The target was the flagellar FliJ protein from Enterococcus: MDKELFGLRMKVEETEEELNELKKSVGEIPFAYEACQKAINQQKEIWERVLHFSKGTDSERQVYQKLEALEDKQRKFTRAFSMADEEIEKELADRKARYERAEQLFEKGRREVLDENNV

The starting antibody Fv, with its heavy chain (HC) and light chain (LC) each numbered sequentially: VH: QVQLKESGPGLVAPSQSLSITCTVSGFSLTSYAVHWVRQPPGKGLEWLGMMSESGSPYYNSALKSRLSISKDNSKSQVFLKMNSLQTDDTAMYYCASGTERAPSPMVYWGQGTSVTVSS VL: DIVMTQSPSSLAMSVGQKVTMNCKSSQSLRFTKSLFSKLAWYQQKPGQSPKLLIYFTLLRHSGVPDRFIGSGSGTDFTLTISSVEAEDLADYFCQQNYNNVYTFGGGTKVEIK

Predicted complex (target, then binder):
Amino acid sequence: MDKELFGLRMKVEETEEELNELKKSVGEIPFAYEACQKAINQQKEIWERVLHFSKGTDSERQVYQKLEALEDKQRKFTRAFSMADEEIEKELADRKARYERAEQLFEKGRREVLDENNV
Amino acid sequence: QVQLKESGPGLVAPSQSLSITCTVSGFSLTSYAVHWVRQPPGKGLEWLGMMSESGSPYYNSALKSRLSISKDNSKSQVFLKMNSLQTDDTAMYYCASGTERAPSPMVYWGQGTSVTVSS
Amino acid sequence: DIVMTQSPSSLAMSVGQKVTMNCKSSQSLRFTKSLFSKLAWYQQKPGQSPKLLIYFTLLRHSGVPDRFIGSGSGTDFTLTISSVEAEDLADYFCQQNYNNVYTFGGGTKVEIK
Repeated sequence: MDKELFGLRMKVEETEEELNELKKSVGEIPFAYEACQKAINQQKEIWERVLHFSKGTDSERQVYQKLEALEDKQRKFTRAFSMADEEIEKELADRKARYERAEQLFEKGRREVLDENNV
Repeated sequence: QVQLKESGPGLVAPSQSLSITCTVSGFSLTSYAVHWVRQPPGKGLEWLGMMSESGSPYYNSALKSRLSISKDNSKSQVFLKMNSLQTDDTAMYYCASGTERAPSPMVYWGQGTSVTVSS
Repeated sequence: DIVMTQSPSSLAMSVGQKVTMNCKSSQSLRFTKSLFSKLAWYQQKPGQSPKLLIYFTLLRHSGVPDRFIGSGSGTDFTLTISSVEAEDLADYFCQQNYNNVYTFGGGTKVEIK
């Protein structure tokens, strides 16, 4: 077996595994986002209902403070996922490019071996 | 196993009210939202509204003045009421829900109940 | 409410052909910066309830064949059937679930020649 061609094939397999591992992790992001968003939304619904019954009472200001804290939590959650998204897209593109380059080099090497053997 | 089943009157006179019940099994109404969707014969799907797991209803804006959605968690039932029916309210009426993992799309659908509005 | 516009309204294809249908929203459905939007695709075969095919623009629901491919971002979305089969005779609907008021597109009817 040609050592150089075997090394090129191993690189294709390595880069493919790295790409697929990231793809699997990326596919989980929307589920994690939905779970966190659902939890925040459920709390907002509860406190908006409490607000409806607290209008004109001594508790009204405290209920508004709770709703404001939930909006701050919403903003922090949204920012955290948004900040990661650009880096994840960049890393996905980088791993795809490494895989495609490895595949091109392996195919070039395989073609050269076939041409040399002419069989 | 998750199941949803619609039960409705079949035939309703114009200007009367429609009442349809969605009975669910295999999940708790405190865990998942339930949606109402209708489809006039030979036409597309129209979202009517939903009942959230926390007990808040949401409605199609064009139909909001005629719709009321409520639920009874202990009976595993969601109720759709539509007032002032006209012949163009003739449709198949569906209820649907998401899943724990995918709460936003409508994954589980009932088989639908046909409602005809005619004199 | 967010308006969803589908095209074409109908098309007819031979088995094995690639089918492409489009969905446009009146506002962005993006919930992360670049990868995912709150857009689902449903298939409805004659006489049946709708079935979920694709959600988050890209992800196939369990049991959906690999020939169904969702793509797009923001406001412009595409459902592709890479090699259509006879059982794909159906109406196809896109649907946004970006907010608490959902909307469907008008549908695309796929017929087999």

Every structure and binding effect you'll meet here was computed, and none was measured.

## Mutant 1: HC P105H

With HC P105H in place, binding was expected to increase over the starting design. Neither proline nor histidine kept steady contact with the target from this spot in CDR-H3. Elsewhere, though, LC T32, F56 and L59 gained packing on target F81, F31 and G27, respectively, while HC P103 let go of target E34. Perhaps removing a rigid proline let the loops settle differently. This became the parent sequence.

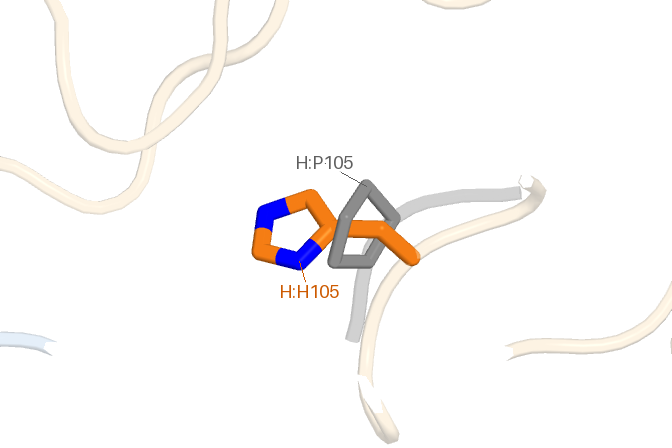
HC P105H, with the old side chain gray and the new one orange; target residues, blue in these close-ups, are too distant to appear. Only one of the repeated predictions is pictured each time, with dashes for its possible hydrogen bonds; the discussion ignores those that don't recur across predictions.

## Mutant 2: HC Y32R

There was reason to expect that HC Y32R made binding neither stronger nor weaker. This CDR-H1 tyrosine only grazed target K38, and arginine found no lasting partner, so there was probably little to lose. We kept the parent sequence.

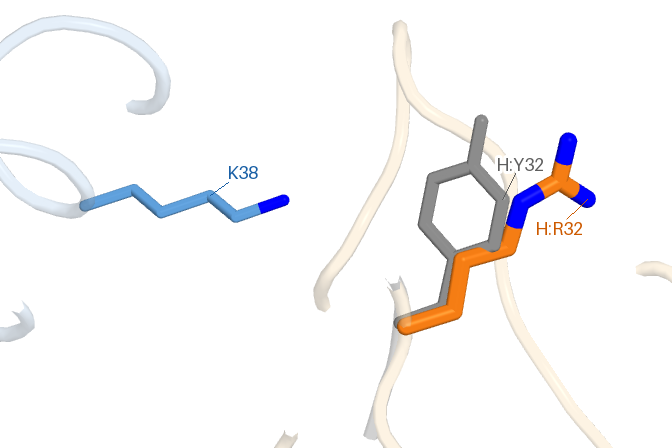
HC Y32R beside target K38.

## Mutant 3: HC S54Y/LC F36Y

With HC S54Y/LC F36Y, the predicted hold on the target loosened. In CDR-H2, tyrosine kept serine's contacts with target E45 and R49 and added packing on Q42. In CDR-L1, the other tyrosine still lay against target V26 and P30, and now hydrogen-bonded to the V26 backbone. Those gains don't explain the decline, and neither edit was carried forward.

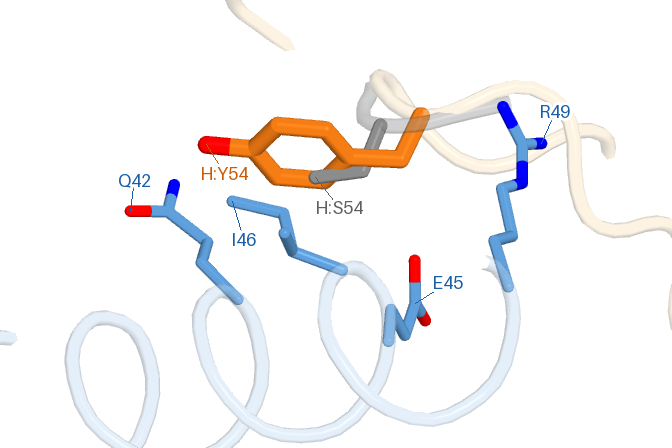
HC S54Y with target Q42, E45, I46 and R49.

## Mutant 4: LC F31Y/Y55P

Through LC F31Y/Y55P, the computed affinity fell sharply. Yet the CDR-L1 tyrosine still packed on target P30 and Y33, and the framework proline still met target F31. Proline may have strained the backbone leading into CDR-L2, but we couldn't separate the edits. The parent sequence stayed.

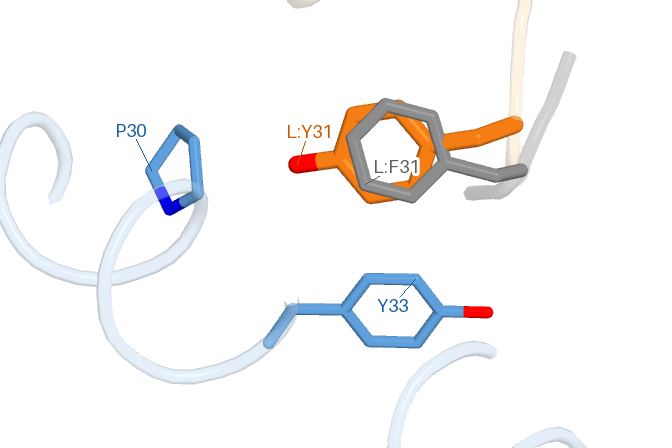
LC F31Y with target P30 and Y33.

## Mutant 5: LC F56I

The LC F56I mutant, built from the parent sequence, was predicted to be much the weaker binder. This CDR-L2 phenylalanine had rested on target P30, F31 and E34. With isoleucine, the complex couldn't be modelled reliably. Since the edit came alone, it suggested that this patch needed a broad, flat ring more than just something hydrophobic. We kept phenylalanine.

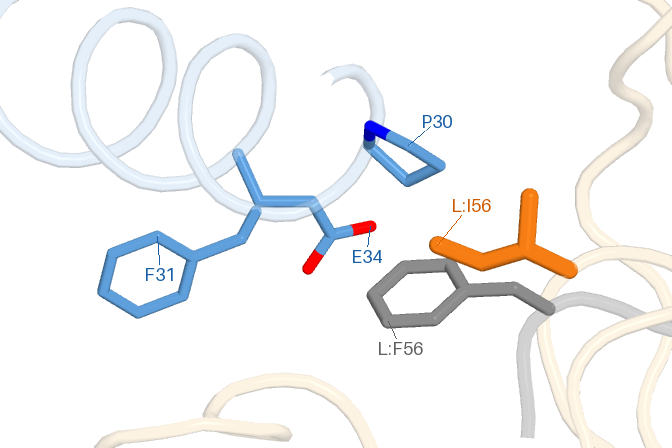
LC F56I with target P30, F31 and E34.

## Mutant 6: LC F31I/K33L

Once LC F31I/K33L came in, binding was expected to rise above that of the parent sequence. Both edits sat in CDR-L1. Isoleucine kept the packing on target Y33 but lost P30. Leucine gave up lysine's salt bridge to target E86, retained the backbone hydrogen bond to D85, and packed on D85, I88 and E89. Burying that surface may have outweighed an exposed charge pair, though neither edit was tested alone. Both entered the parent sequence.

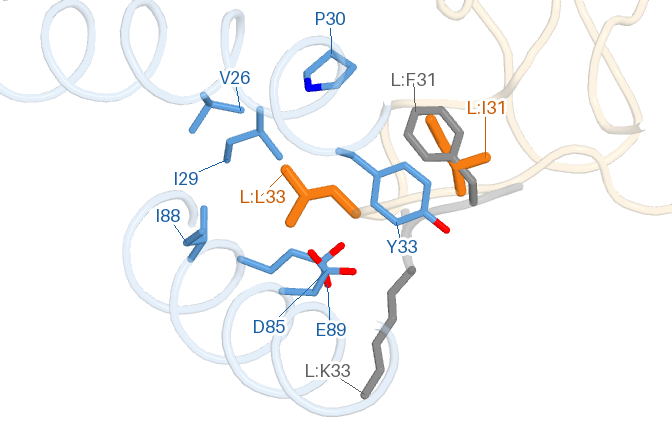
LC F31I/K33L with target V26, I29, P30, Y33, D85, I88 and E89, the old binder laid onto the new pose.

## Mutant 7: HC P103D/LC T32L

We had reason to expect that HC P103D/LC T32L weakened binding. In CDR-H3, proline had packed on target K38; aspartate formed a salt bridge with it, but also sat near the like-charged E34. In CDR-L1, leucine traded threonine's hydrogen bond to target D85 for packing on Y33 and F81. HC S52 and Y58 also lost their hydrogen bonds to target E45. Repulsion and lost bonds could both have contributed, and the parent sequence stood.

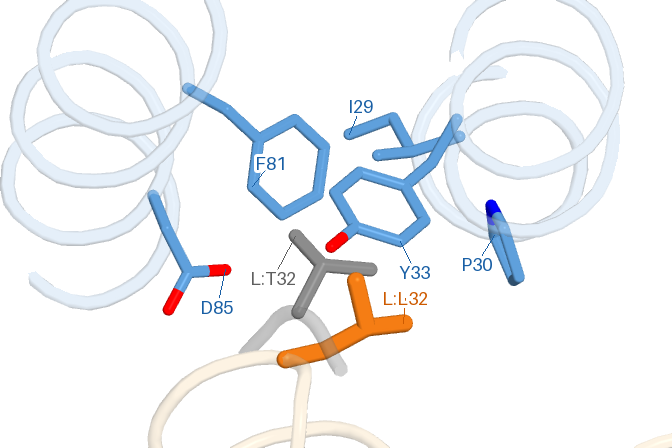
LC T32L with target I29, P30, Y33, F81 and D85.

## Mutant 8: HC S52E/LC S34V

With HC S52E/LC S34V, the modelled grip slackened. The CDR-H2 serine had hydrogen-bonded to target E45, and glutamate put a negative charge beside it instead. Neighboring HC S54 and Y58 lost their hydrogen bonds too. In CDR-L1, valine moved a backbone hydrogen bond from target E89 to D85 and packed there. Repulsion looked the likelier cause, though it wasn't isolated. Both edits were dropped.

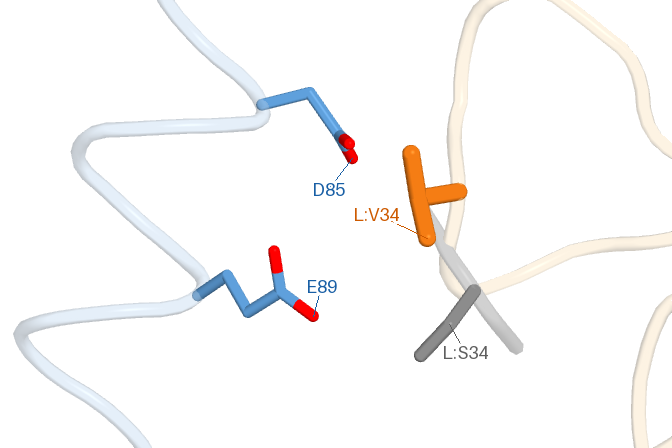
LC S34V with target D85 and E89.

## Mutant 9: HC R101F/LC T32Y

When HC R101F/LC T32Y modified the binder, its predicted affinity dropped steeply. The CDR-H3 arginine had offered both a salt bridge to target E28 and packing on F31; phenylalanine merely brushed F31. The LC tyrosine reached target Y33 and T78 but lost the hydrogen bond to D85. Bulk was apparently a poor trade for polar partners, and we kept the parent sequence.

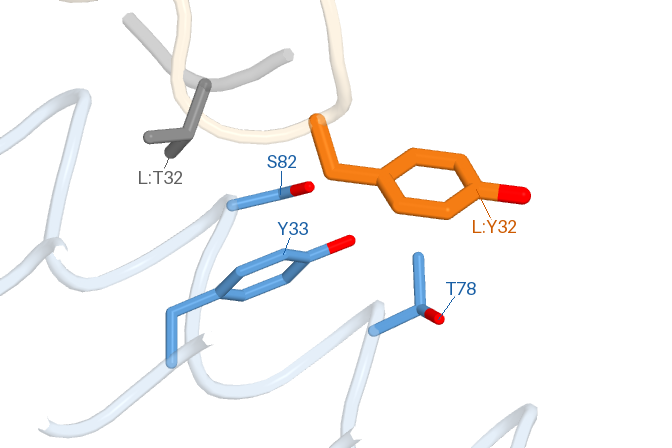
LC T32Y with target Y33, T78 and S82, the old binder laid onto the new pose.

## Mutant 10: HC Y32N

The HC Y32N mutant was computed to bind about as well as the parent sequence. Asparagine lost tyrosine's glancing touch on target K38 and, like arginine earlier, made no stable contact. This position seemed peripheral, and tyrosine stayed.

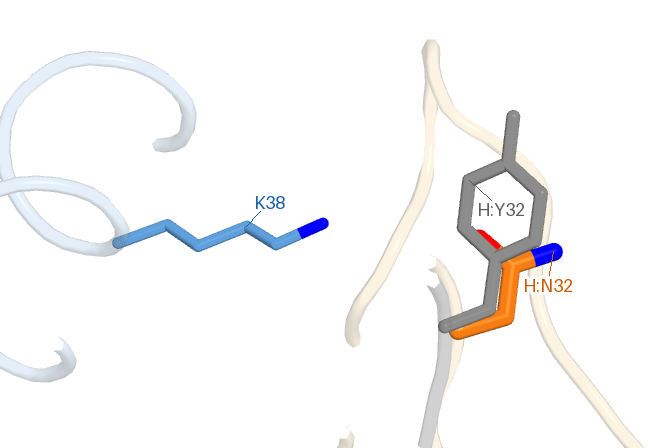
HC Y32N beside target K38.

## Mutant 11: HC H105K/LC F36Q

Once we turned to HC H105K/LC F36Q, binding was expected to decrease greatly. Histidine had hardly reached target E34, whereas phenylalanine had covered V26 and P30. The mutant gave no trustworthy bound structure. Polar glutamine plausibly suited that nonpolar patch poorly, but lysine might also have disturbed CDR-H3. Neither was kept.

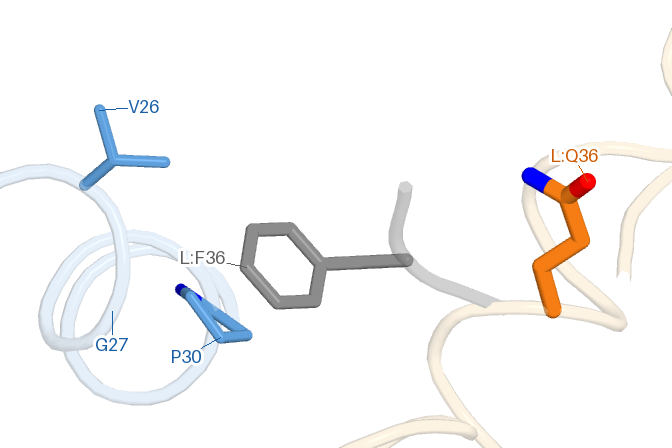
LC F36Q with target V26, G27 and P30, the mutant laid onto the parent sequence's pose.

## Mutant 12: LC F36W

There were grounds to expect that LC F36W made binding weaker. Tryptophan packed on target V26 and P30 just as phenylalanine had, so the contacts left this unexplained. Taken with the tyrosine and glutamine mutants, it hinted at a preference for a plain nonpolar ring. The parent sequence remained.

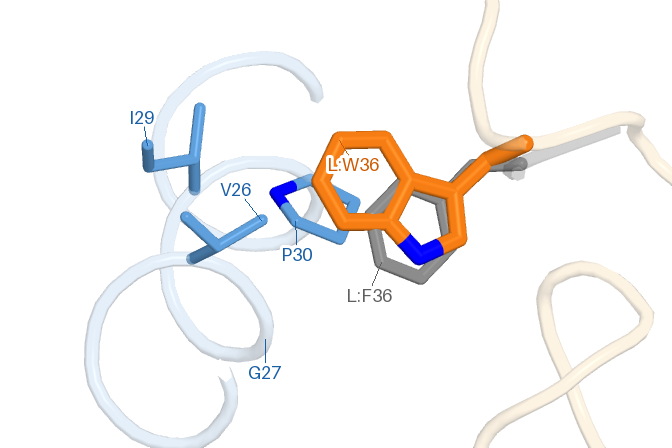
LC F36W with target V26, G27, I29 and P30.

## Mutant 13: LC T32R/L33H

With LC T32R/L33H, the predicted hold loosened dramatically. Arginine packed on target T78 in place of threonine's hydrogen bond to D85. Histidine met only target S82, surrendering leucine's backbone bond to D85 and its packing on D85, I88 and E89. CDR-L1 appeared to have slipped along the helix, and we discarded both edits.

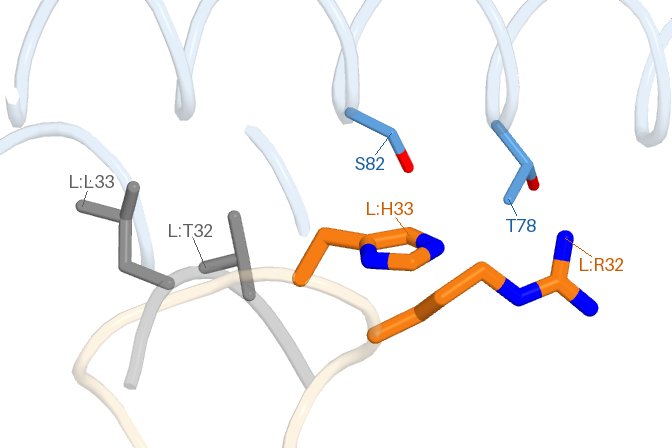
LC T32R/L33H with target T78 and S82, the old binder laid onto the new pose.

## Mutant 14: HC S56G/LC L33D

Through HC S56G/LC L33D, the modelled affinity declined. In CDR-H2, glycine removed serine's hydrogen bond to target R49. Aspartate lost leucine's contacts and only skimmed target S82 and E89, perhaps repelled by that acidic stretch. Either loss could have mattered, and the parent sequence was retained.

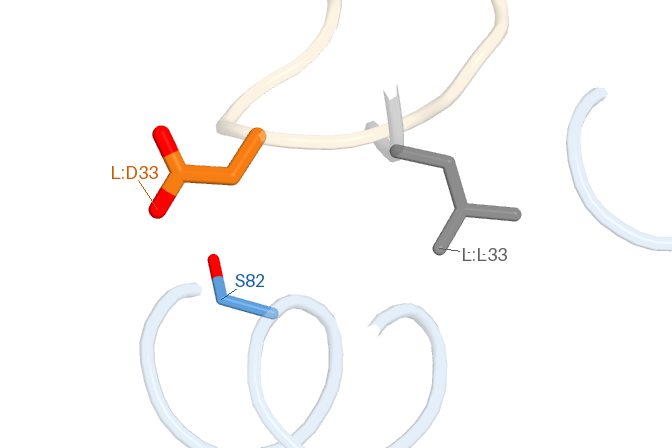
LC L33D with target S82, the old binder laid onto the new pose.

## Mutant 15: LC I31F/L35R

The LC I31F/L35R mutant was predicted to bind more strongly than the parent sequence. The restored phenylalanine packed on target Y33, as isoleucine had. Further along CDR-L1, leucine had scarcely reached target V26, but arginine packed on E89 and L92 and formed a salt bridge with E89. Its long, positively charged side chain offered the clearest explanation, though the edits came together. Both were kept.

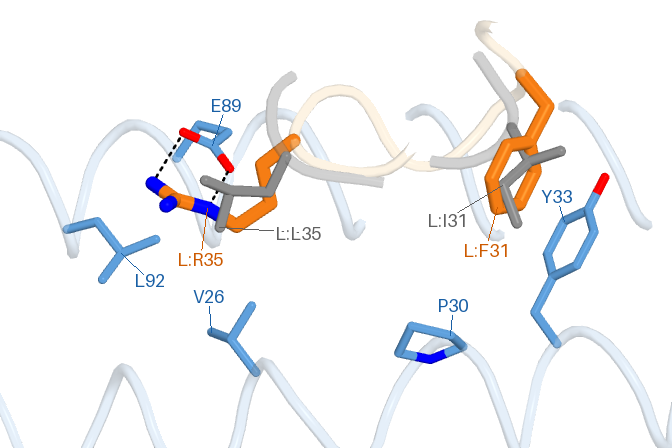
LC I31F/L35R with target V26, P30, Y33, E89 and L92.

## What this target wanted

That left us with the best design overall, HC P105H/LC K33L/LC L35R, predicted to bind far better than the start: VH: QVQLKESGPGLVAPSQSLSITCTVSGFSLTSYAVHWVRQPPGKGLEWLGMMSESGSPYYNSALKSRLSISKDNSKSQVFLKMNSLQTDDTAMYYCASGTERAPSHMVYWGQGTSVTVSS VL: DIVMTQSPSSLAMSVGQKVTMNCKSSQSLRFTLSRFSKLAWYQQKPGQSPKLLIYFTLLRHSGVPDRFIGSGSGTDFTLTISSVEAEDLADYFCQQNYNNVYTFGGGTKVEIK

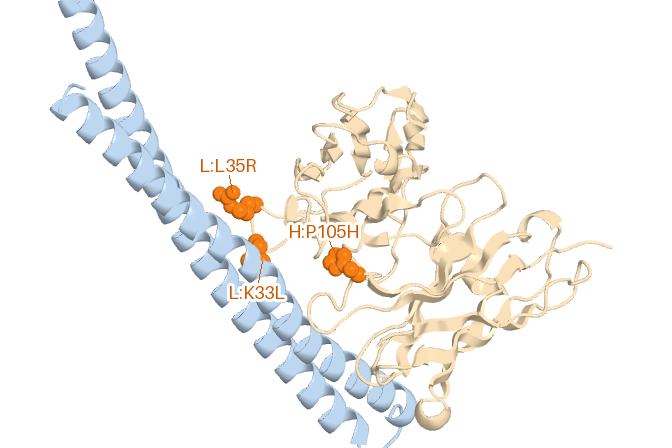
The final complex, with the target pale blue, the binder pale orange and the side chains changed from the start as orange spheres.

So what did the predictions favor? First came nonpolar cover for the target's helical patch from V26 to Y33. Phenylalanine was preferred at LC 36 and LC 56, supported by LC F31, Y55 and L59. Leucine suited LC 33, which in the final model lay on target I29, P30 and Y33.

Second came complementary charges around that patch: HC R101 with target E28, LC K38 with target E34, LC R35 with target E89, and HC E53 with target K38. Small hydroxyl side chains completed the interface, with HC S52 bonding to target E45, HC S56 to target R49, and LC T32 and S34 to target Y33 and D85. Histidine was favored over proline at HC 105, probably indirectly, while HC 32 tolerated both replacements.

The predictions discouraged replacing the phenylalanines at LC 36 and 56 and, with less certainty because the edits were paired, enlarging LC T32, introducing proline at LC 55, or placing acids near target E34, E45 or the D85 to E89 stretch. Extra contacts alone were no guarantee of better predicted binding.